Biochemist: The target is a bacterial response regulatory domain-containing protein, possibly just one domain of it: MNAGKKILLVEDDVFVSDVYQTKLKQEGFEVISAENGSEAMKKLETVVPDIILLDIIMPYMDGKEVLARLKESEKWKNIPVIILTNLSQRDDVEEILQKGADDYLIKSHFTPSEVVEKIKAVLDKTSNK

The starting design is an 82-residue minibinder: PSRSERILAETFRILAYTIREARDPAIVRNVRLLREEVRELRVEYRAAARRAGEDPARYERAKQLVENNRFTARMLLELIQR

Folding the sequences together gives this model.
């Protein structure tokens, strides 16, 4: 039961975002969506989510900038961030994890249910702090 | 057939099953939208594949979208299976 846990979903495809929101709401989460990094940062000024899910595809400069801004900010640096993407290149994965992402999930390697389990695992670790 | 063509075929099979079994009108609407998107992507994928040497970024993007659409189709299927 994840009632009251709030996810900020950053996904630029409105259709894909709607499907993700439906799945996550069925799992008991509250979901806030943003279509890009700029909108995400604006929403973060008024809402503090429990976790951020960044579904950003190449080119992903906006996603790297969002992650950097989050981890440099005293207000937001402790909000866990999971990157969900189609990028599979090893160097990209290592760079993003080094920048402070809590996990990097390649969609071709995970089912949607496995992604939900990763979200729950991150939230469980964070809630004990 | 290429990996992307196999994934496209799998995606169509998932969506065909989901459309028949879904009861929630919102899920049915999303399955129909995704089917049309996948049809369009198949055309784009094949065009991008023919010019992969000249425009590898377009080809890589098309392959990534093929993977993404299967993930979304699986999500829609999971919504009706519980």

How does it sit on the target?

Structural biologist: All the structures and binding effects here are computed, not measured. On the binder's helix 2, N30, L33 and L34 gather around target F15, and E37 lies near target D13. Helix 3 supplies most of the remaining interface. Its F71 and M75 rest against a patch that includes target Y20 and P112, T72 and L76 meet target V19, and E78 and L79 reach target K23.

Biochemist: The first step is E78→A/L79→E. Binder E78 forms a salt bridge with target K23, touches P112 and hydrogen-bonds to S113, while binder L79 leans on target T22 and K23. Good or bad for binding?

Structural biologist: Bad; predicted binding drops sharply. No reliable bound arrangement emerges. Alanine cannot make glutamate's polar contacts, and position 79 trades a hydrophobic side chain for a charge, so either mutation could be responsible.

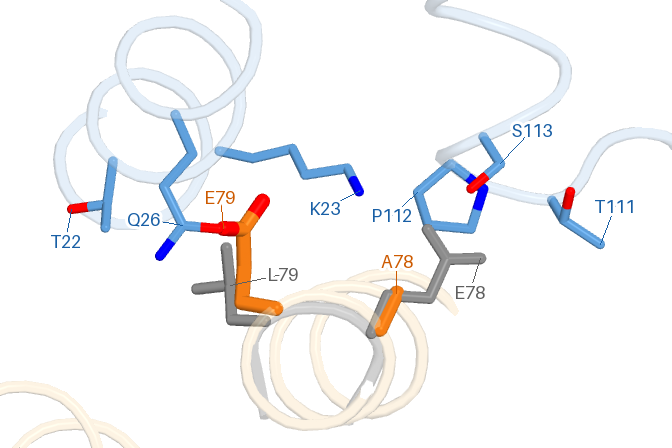
E78→A/L79→E overlaid on the reference pose, with old side chains gray, new ones orange, and target residues, including T22, K23, P112 and S113, blue. In every panel, a dashed line is a polar contact in that particular model; the text counts only contacts that most of the models share.

Biochemist: Is L34→F/E78→M neutral? It replaces a leucine touching target F15 and that same glutamate beside target K23 and S113.

Structural biologist: No, it's predicted to be very detrimental, and the binder's placement becomes uncertain. Methionine lacks the carboxylate for those polar contacts, and phenylalanine might crowd target F15, but the effects can't be separated.

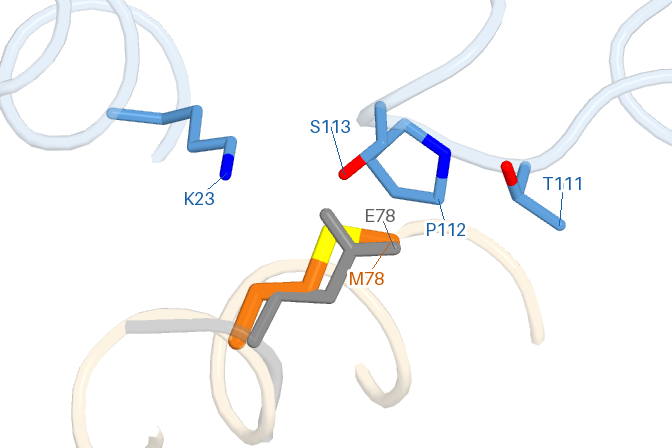
E78→M overlaid on the reference pose, beside target K23, T111, P112 and S113.

Biochemist: Briefly, R82→N and binding? The binder's terminal arginine has no lasting contact with the target.

Structural biologist: Essentially no predicted effect. The asparagine hydrogen-bonds to target Q26, but a bond at a presumably mobile chain end may be worth little. The starting design remains our reference, the best so far.

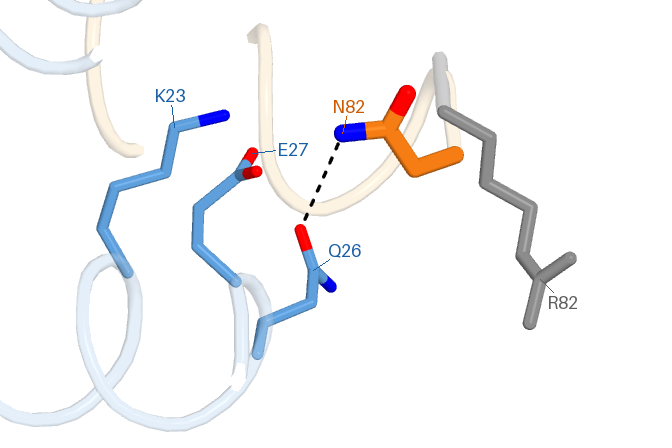
R82→N with target K23, Q26 and E27.

Biochemist: Binder L76 rests against target V19. Does L76→Y help or hurt?

Structural biologist: It helps; predicted affinity rises, and this becomes the reference. Tyrosine still touches target V19, reaches F15 and hydrogen-bonds to D18. A ring with a polar tip probably suits this boundary between hydrophobic and charged surface.

The binder also shifts, which may contribute. Its F71, T72 and E78 gain contacts with target S108, F15 and T111, respectively. Binder N30 leaves target F15, binder N68 loses a hydrogen bond to target K107, and binder E37 is no longer close to the like charge of target D13.

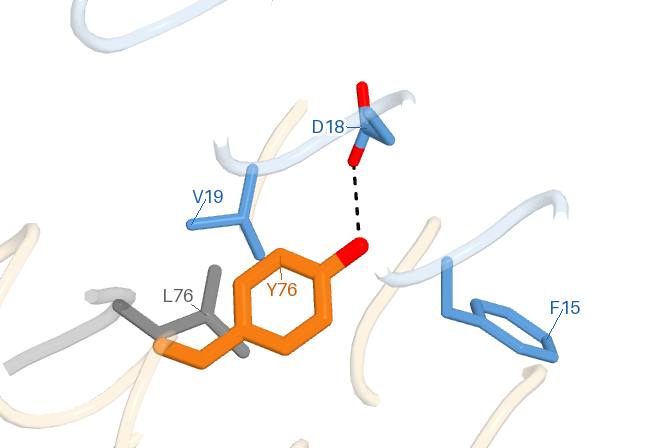
L76→Y with target F15, D18 and V19.

Biochemist: Binder E37 now only grazes target F15. Is E37→R a neutral change?

Structural biologist: No, it's predicted to be beneficial, and it joins Y76 in the reference. Arginine forms a salt bridge with target D13 and lies against F15. The likely advantage is a positive tip that complements the aspartate, on a chain long enough to cover part of the ring.

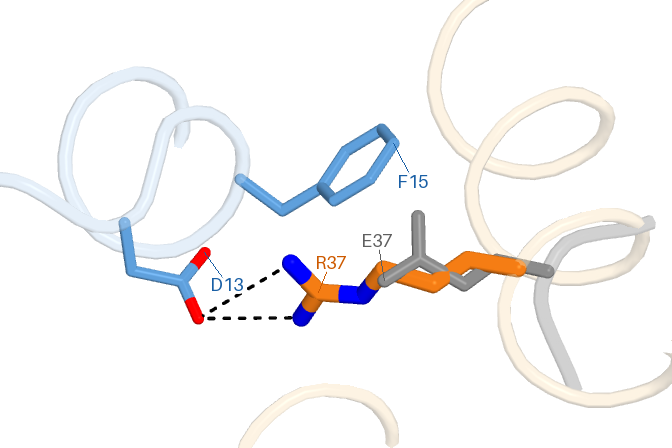
E37→R with target D13 and F15.

Biochemist: Binder L33 also touches target F15. In short, what does L33→F do?

Structural biologist: Little to modelled binding, so leucine stays. Phenylalanine meets the same target ring, and its aromatic character apparently adds nothing useful.

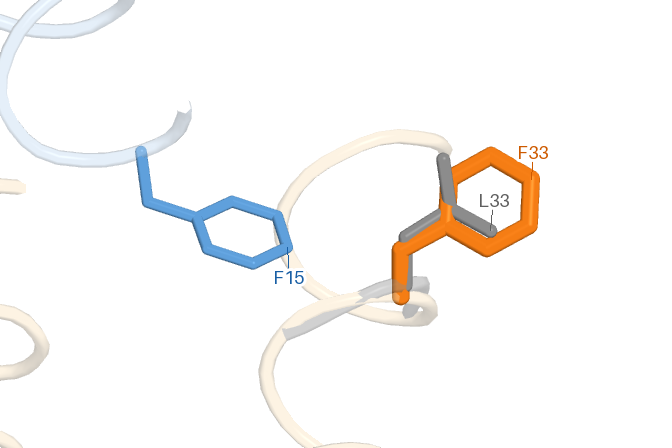
L33→F with target F15.

Biochemist: L34→H/R37→W changes two binder residues that touch target F15, with the arginine also pairing with target D13. Good or bad?

Structural biologist: Bad; computed binding falls steeply. Both new rings still contact F15, but the salt bridge is gone. That loss is a plausible cause, though placing a more polar histidine at 34 could also cost something.

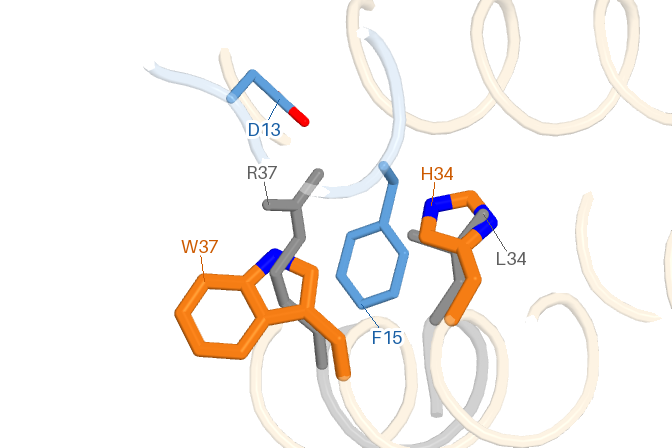
L34→H/R37→W with target D13 and F15.

Biochemist: In the reference, binder N30 touches target D18 and hydrogen-bonds to it. Is N30→H neutral?

Structural biologist: Yes, neutral in the predictions. Histidine preserves both the contact and the bond, so it seems simply to do the same job. Asparagine stays.

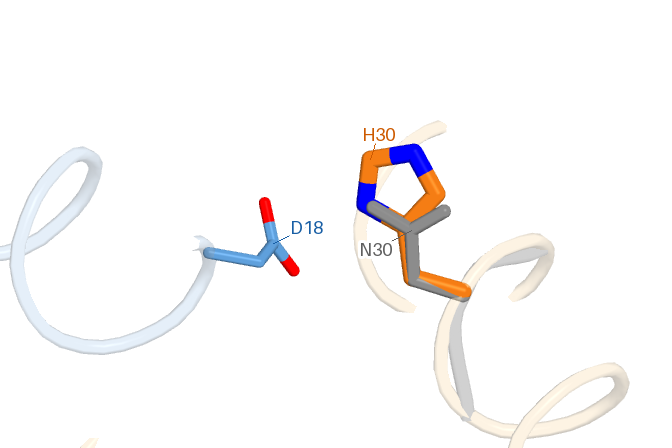
N30→H with target D18.

Biochemist: Briefly, A47→E/E78→D? Binder A47 has no consistent target partner, while E78 currently touches target T111 and hydrogen-bonds to S113.

Structural biologist: No real change in predicted binding, and neither mutation is kept. E47 also stays out of the interface. D78 contacts target T111 and P112 and hydrogen-bonds to the backbone and side chain of S113, suggesting that a shorter acid can serve here.

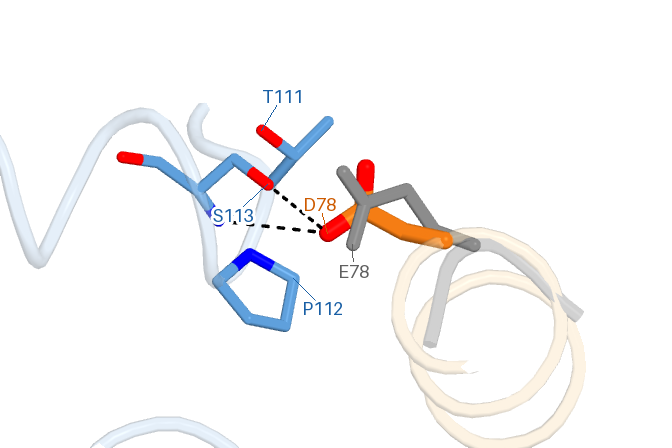
E78→D with target T111, P112 and S113.

Biochemist: Back to the binder asparagine bonded to target D18. Is N30→Q a gain or a loss?

Structural biologist: Neither, really; expected binding holds steady, and the reference stands. Glutamine touches D18 without the hydrogen bond, so that bond probably contributes little.

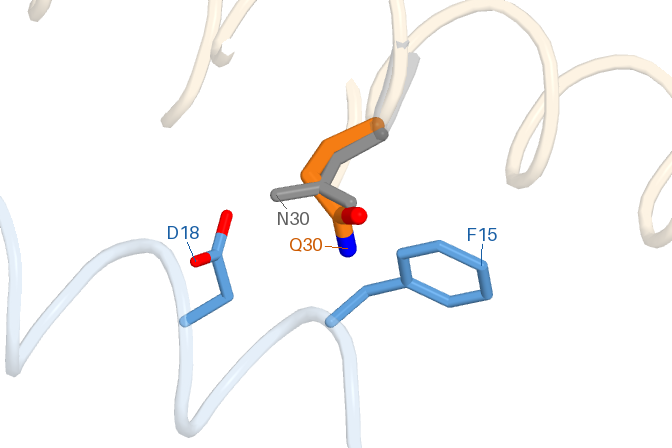
N30→Q with target F15 and D18.

Biochemist: Binder R82 still has no regular partner on the target. Is R82→D neutral for binding?

Structural biologist: Yes, as modelled, so it isn't carried forward. Aspartate gains a salt bridge with target K23 and a hydrogen bond to S113. The cost of shedding water and ordering the chain end may offset them.

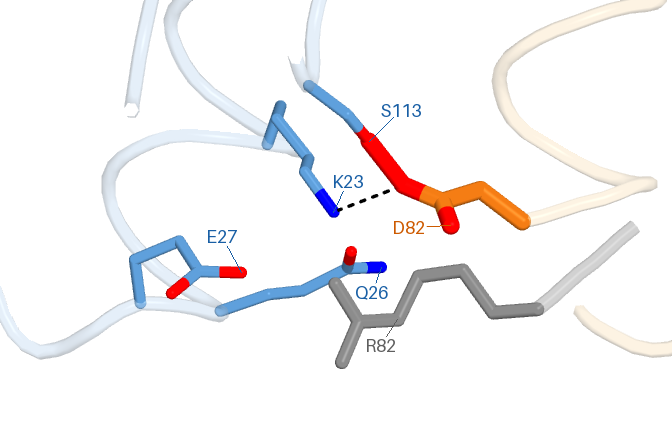
R82→D with target K23, Q26, E27 and S113.

Biochemist: Binder R37 pairs with target D13 and lies along F15. The short answer on R37→N?

Structural biologist: It greatly impairs predicted binding. Asparagine makes no salt bridge and scarcely reaches F15. This single mutation shows that the arginine matters, probably through both charge and length.

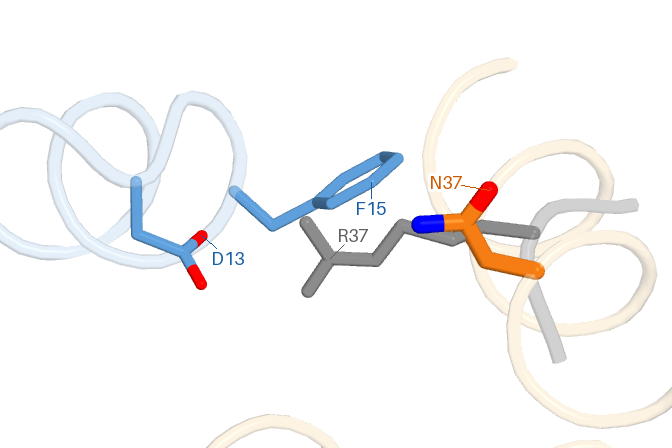
R37→N with target D13 and F15.

Biochemist: The next step is F71→T/R82→N. Binder F71 now rests on target K107 and S108, and R82 remains unengaged. Good or bad?

Structural biologist: Good; predicted affinity rises, and both mutations enter the reference. T71 keeps the contacts with target K107 and S108, N82 only brushes target K23 and S113, and binder M75 now reaches target K107. A smaller residue at 71 may let the helix settle more comfortably. R82→N alone is neutral in the starting design, but that is a different background, so the gain belongs to the pair.

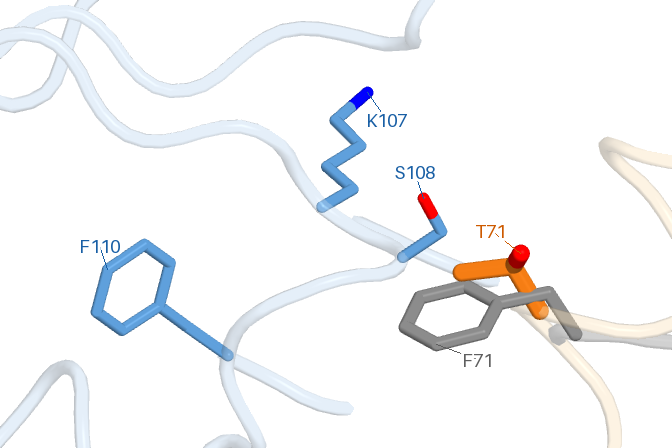
F71→T with target K107, S108 and F110.

Biochemist: Here binder E78 touches target T111 and P112 and hydrogen-bonds to the backbone and side chain of S113. Is E78→D neutral on its own?

Structural biologist: Yes, computed binding is about the same, and glutamate stays. Aspartate retains those contacts, and binder N82 picks up a backbone hydrogen bond with target K23. The carboxylate seems to matter more than the length of the chain carrying it.

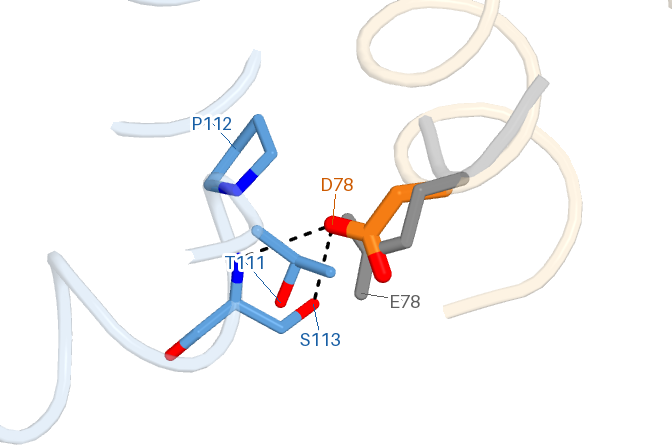
E78→D with target T111, P112 and S113.

Biochemist: Binder Y76 nestles against target F15, D18 and V19, with a hydrogen bond to D18. Briefly, Y76→K and binding?

Structural biologist: It's predicted to impair it severely. There is no dependable pose from which to read new contacts. Lysine could in principle pair with D18, but it probably covers F15 and V19 poorly and brings a charge onto hydrophobic surface.

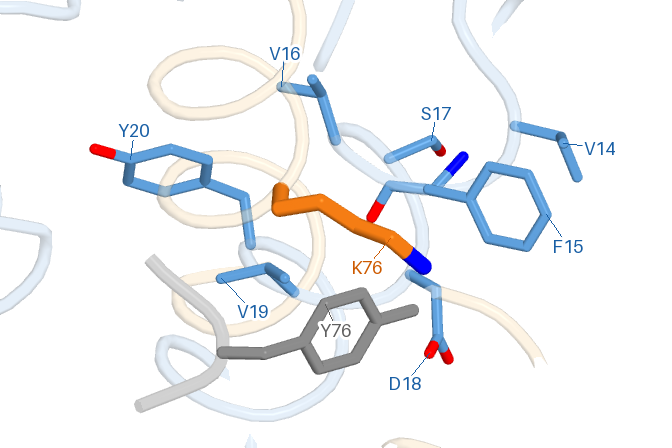
Y76→K overlaid on the reference pose, with target residues including F15, D18 and V19.

Biochemist: N30→W/R37→W replaces the asparagine bonded to target D18 and the arginine spanning target D13 and F15. Better or worse?

Structural biologist: Much worse for predicted binding, with no well-defined complex. Tryptophan cannot form the salt bridge, which fits the other losses on replacing R37, although the bulk at position 30 may contribute too.

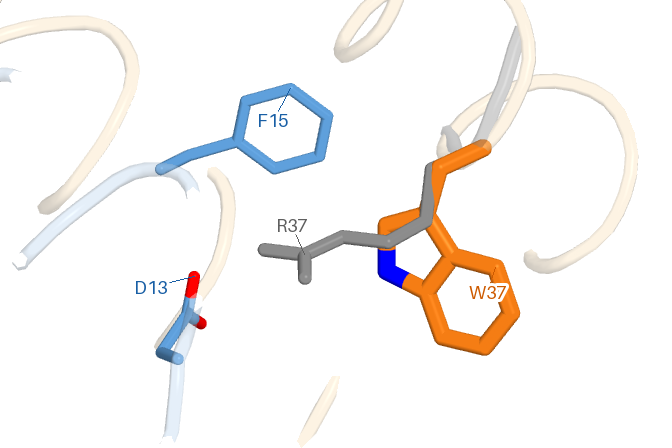
R37→W overlaid on the reference pose, beside target D13 and F15.

Biochemist: Which design comes out best overall?

Structural biologist: The one carrying E37→R/F71→T/L76→Y/R82→N: PSRSERILAETFRILAYTIREARDPAIVRNVRLLRERVRELRVEYRAAARRAGEDPARYERAKQLVENNRTTARMYLELIQN

It is predicted to bind far better than the start, and its interface is modelled with confidence.

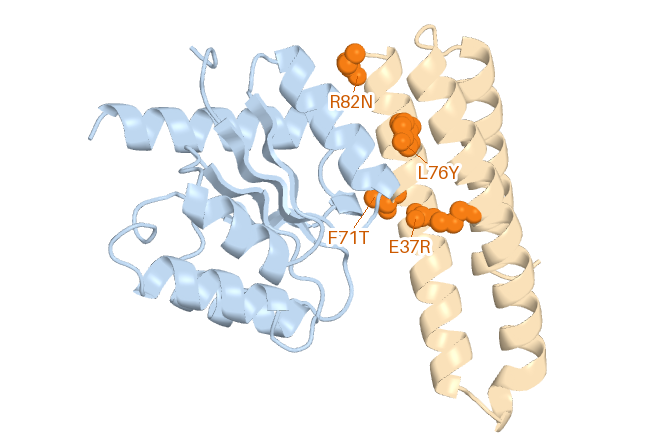
The whole final complex, with the target pale blue, the binder pale orange and the side chains that differ from the start as orange spheres.

Biochemist: So what does this target want from a binder?

Structural biologist: The predictions favor surrounding target F15 with nonpolar surface while satisfying the nearby acids. That means a long, positive arginine at binder position 37 for target D13, and tyrosine at 76 to cover target F15 and V19 and bond to D18. Binder L33, L34 and T72 complete that cluster, with phenylalanine tolerated at 33.

Along helix 3, the favored design has hydrophobic M75 against target V16, V19, Y20, K107 and P112, and L79 against target V19, T22 and K23, though neither position is varied alone. An acid at 78, glutamate or aspartate, suits target S113. Threonine at 71 is favored together with asparagine at 82. Position 30 accepts several polar residues, and extra polar bonds from 82 alone bring no clear gain.

The predictions argue against a short neutral residue at 37 and lysine at 76. They also disfavor tryptophan at 37, losing the acid at 78, glutamate at 79, tryptophan at 30, and phenylalanine or histidine at 34, but those warnings come from paired mutations, so each one's share is uncertain.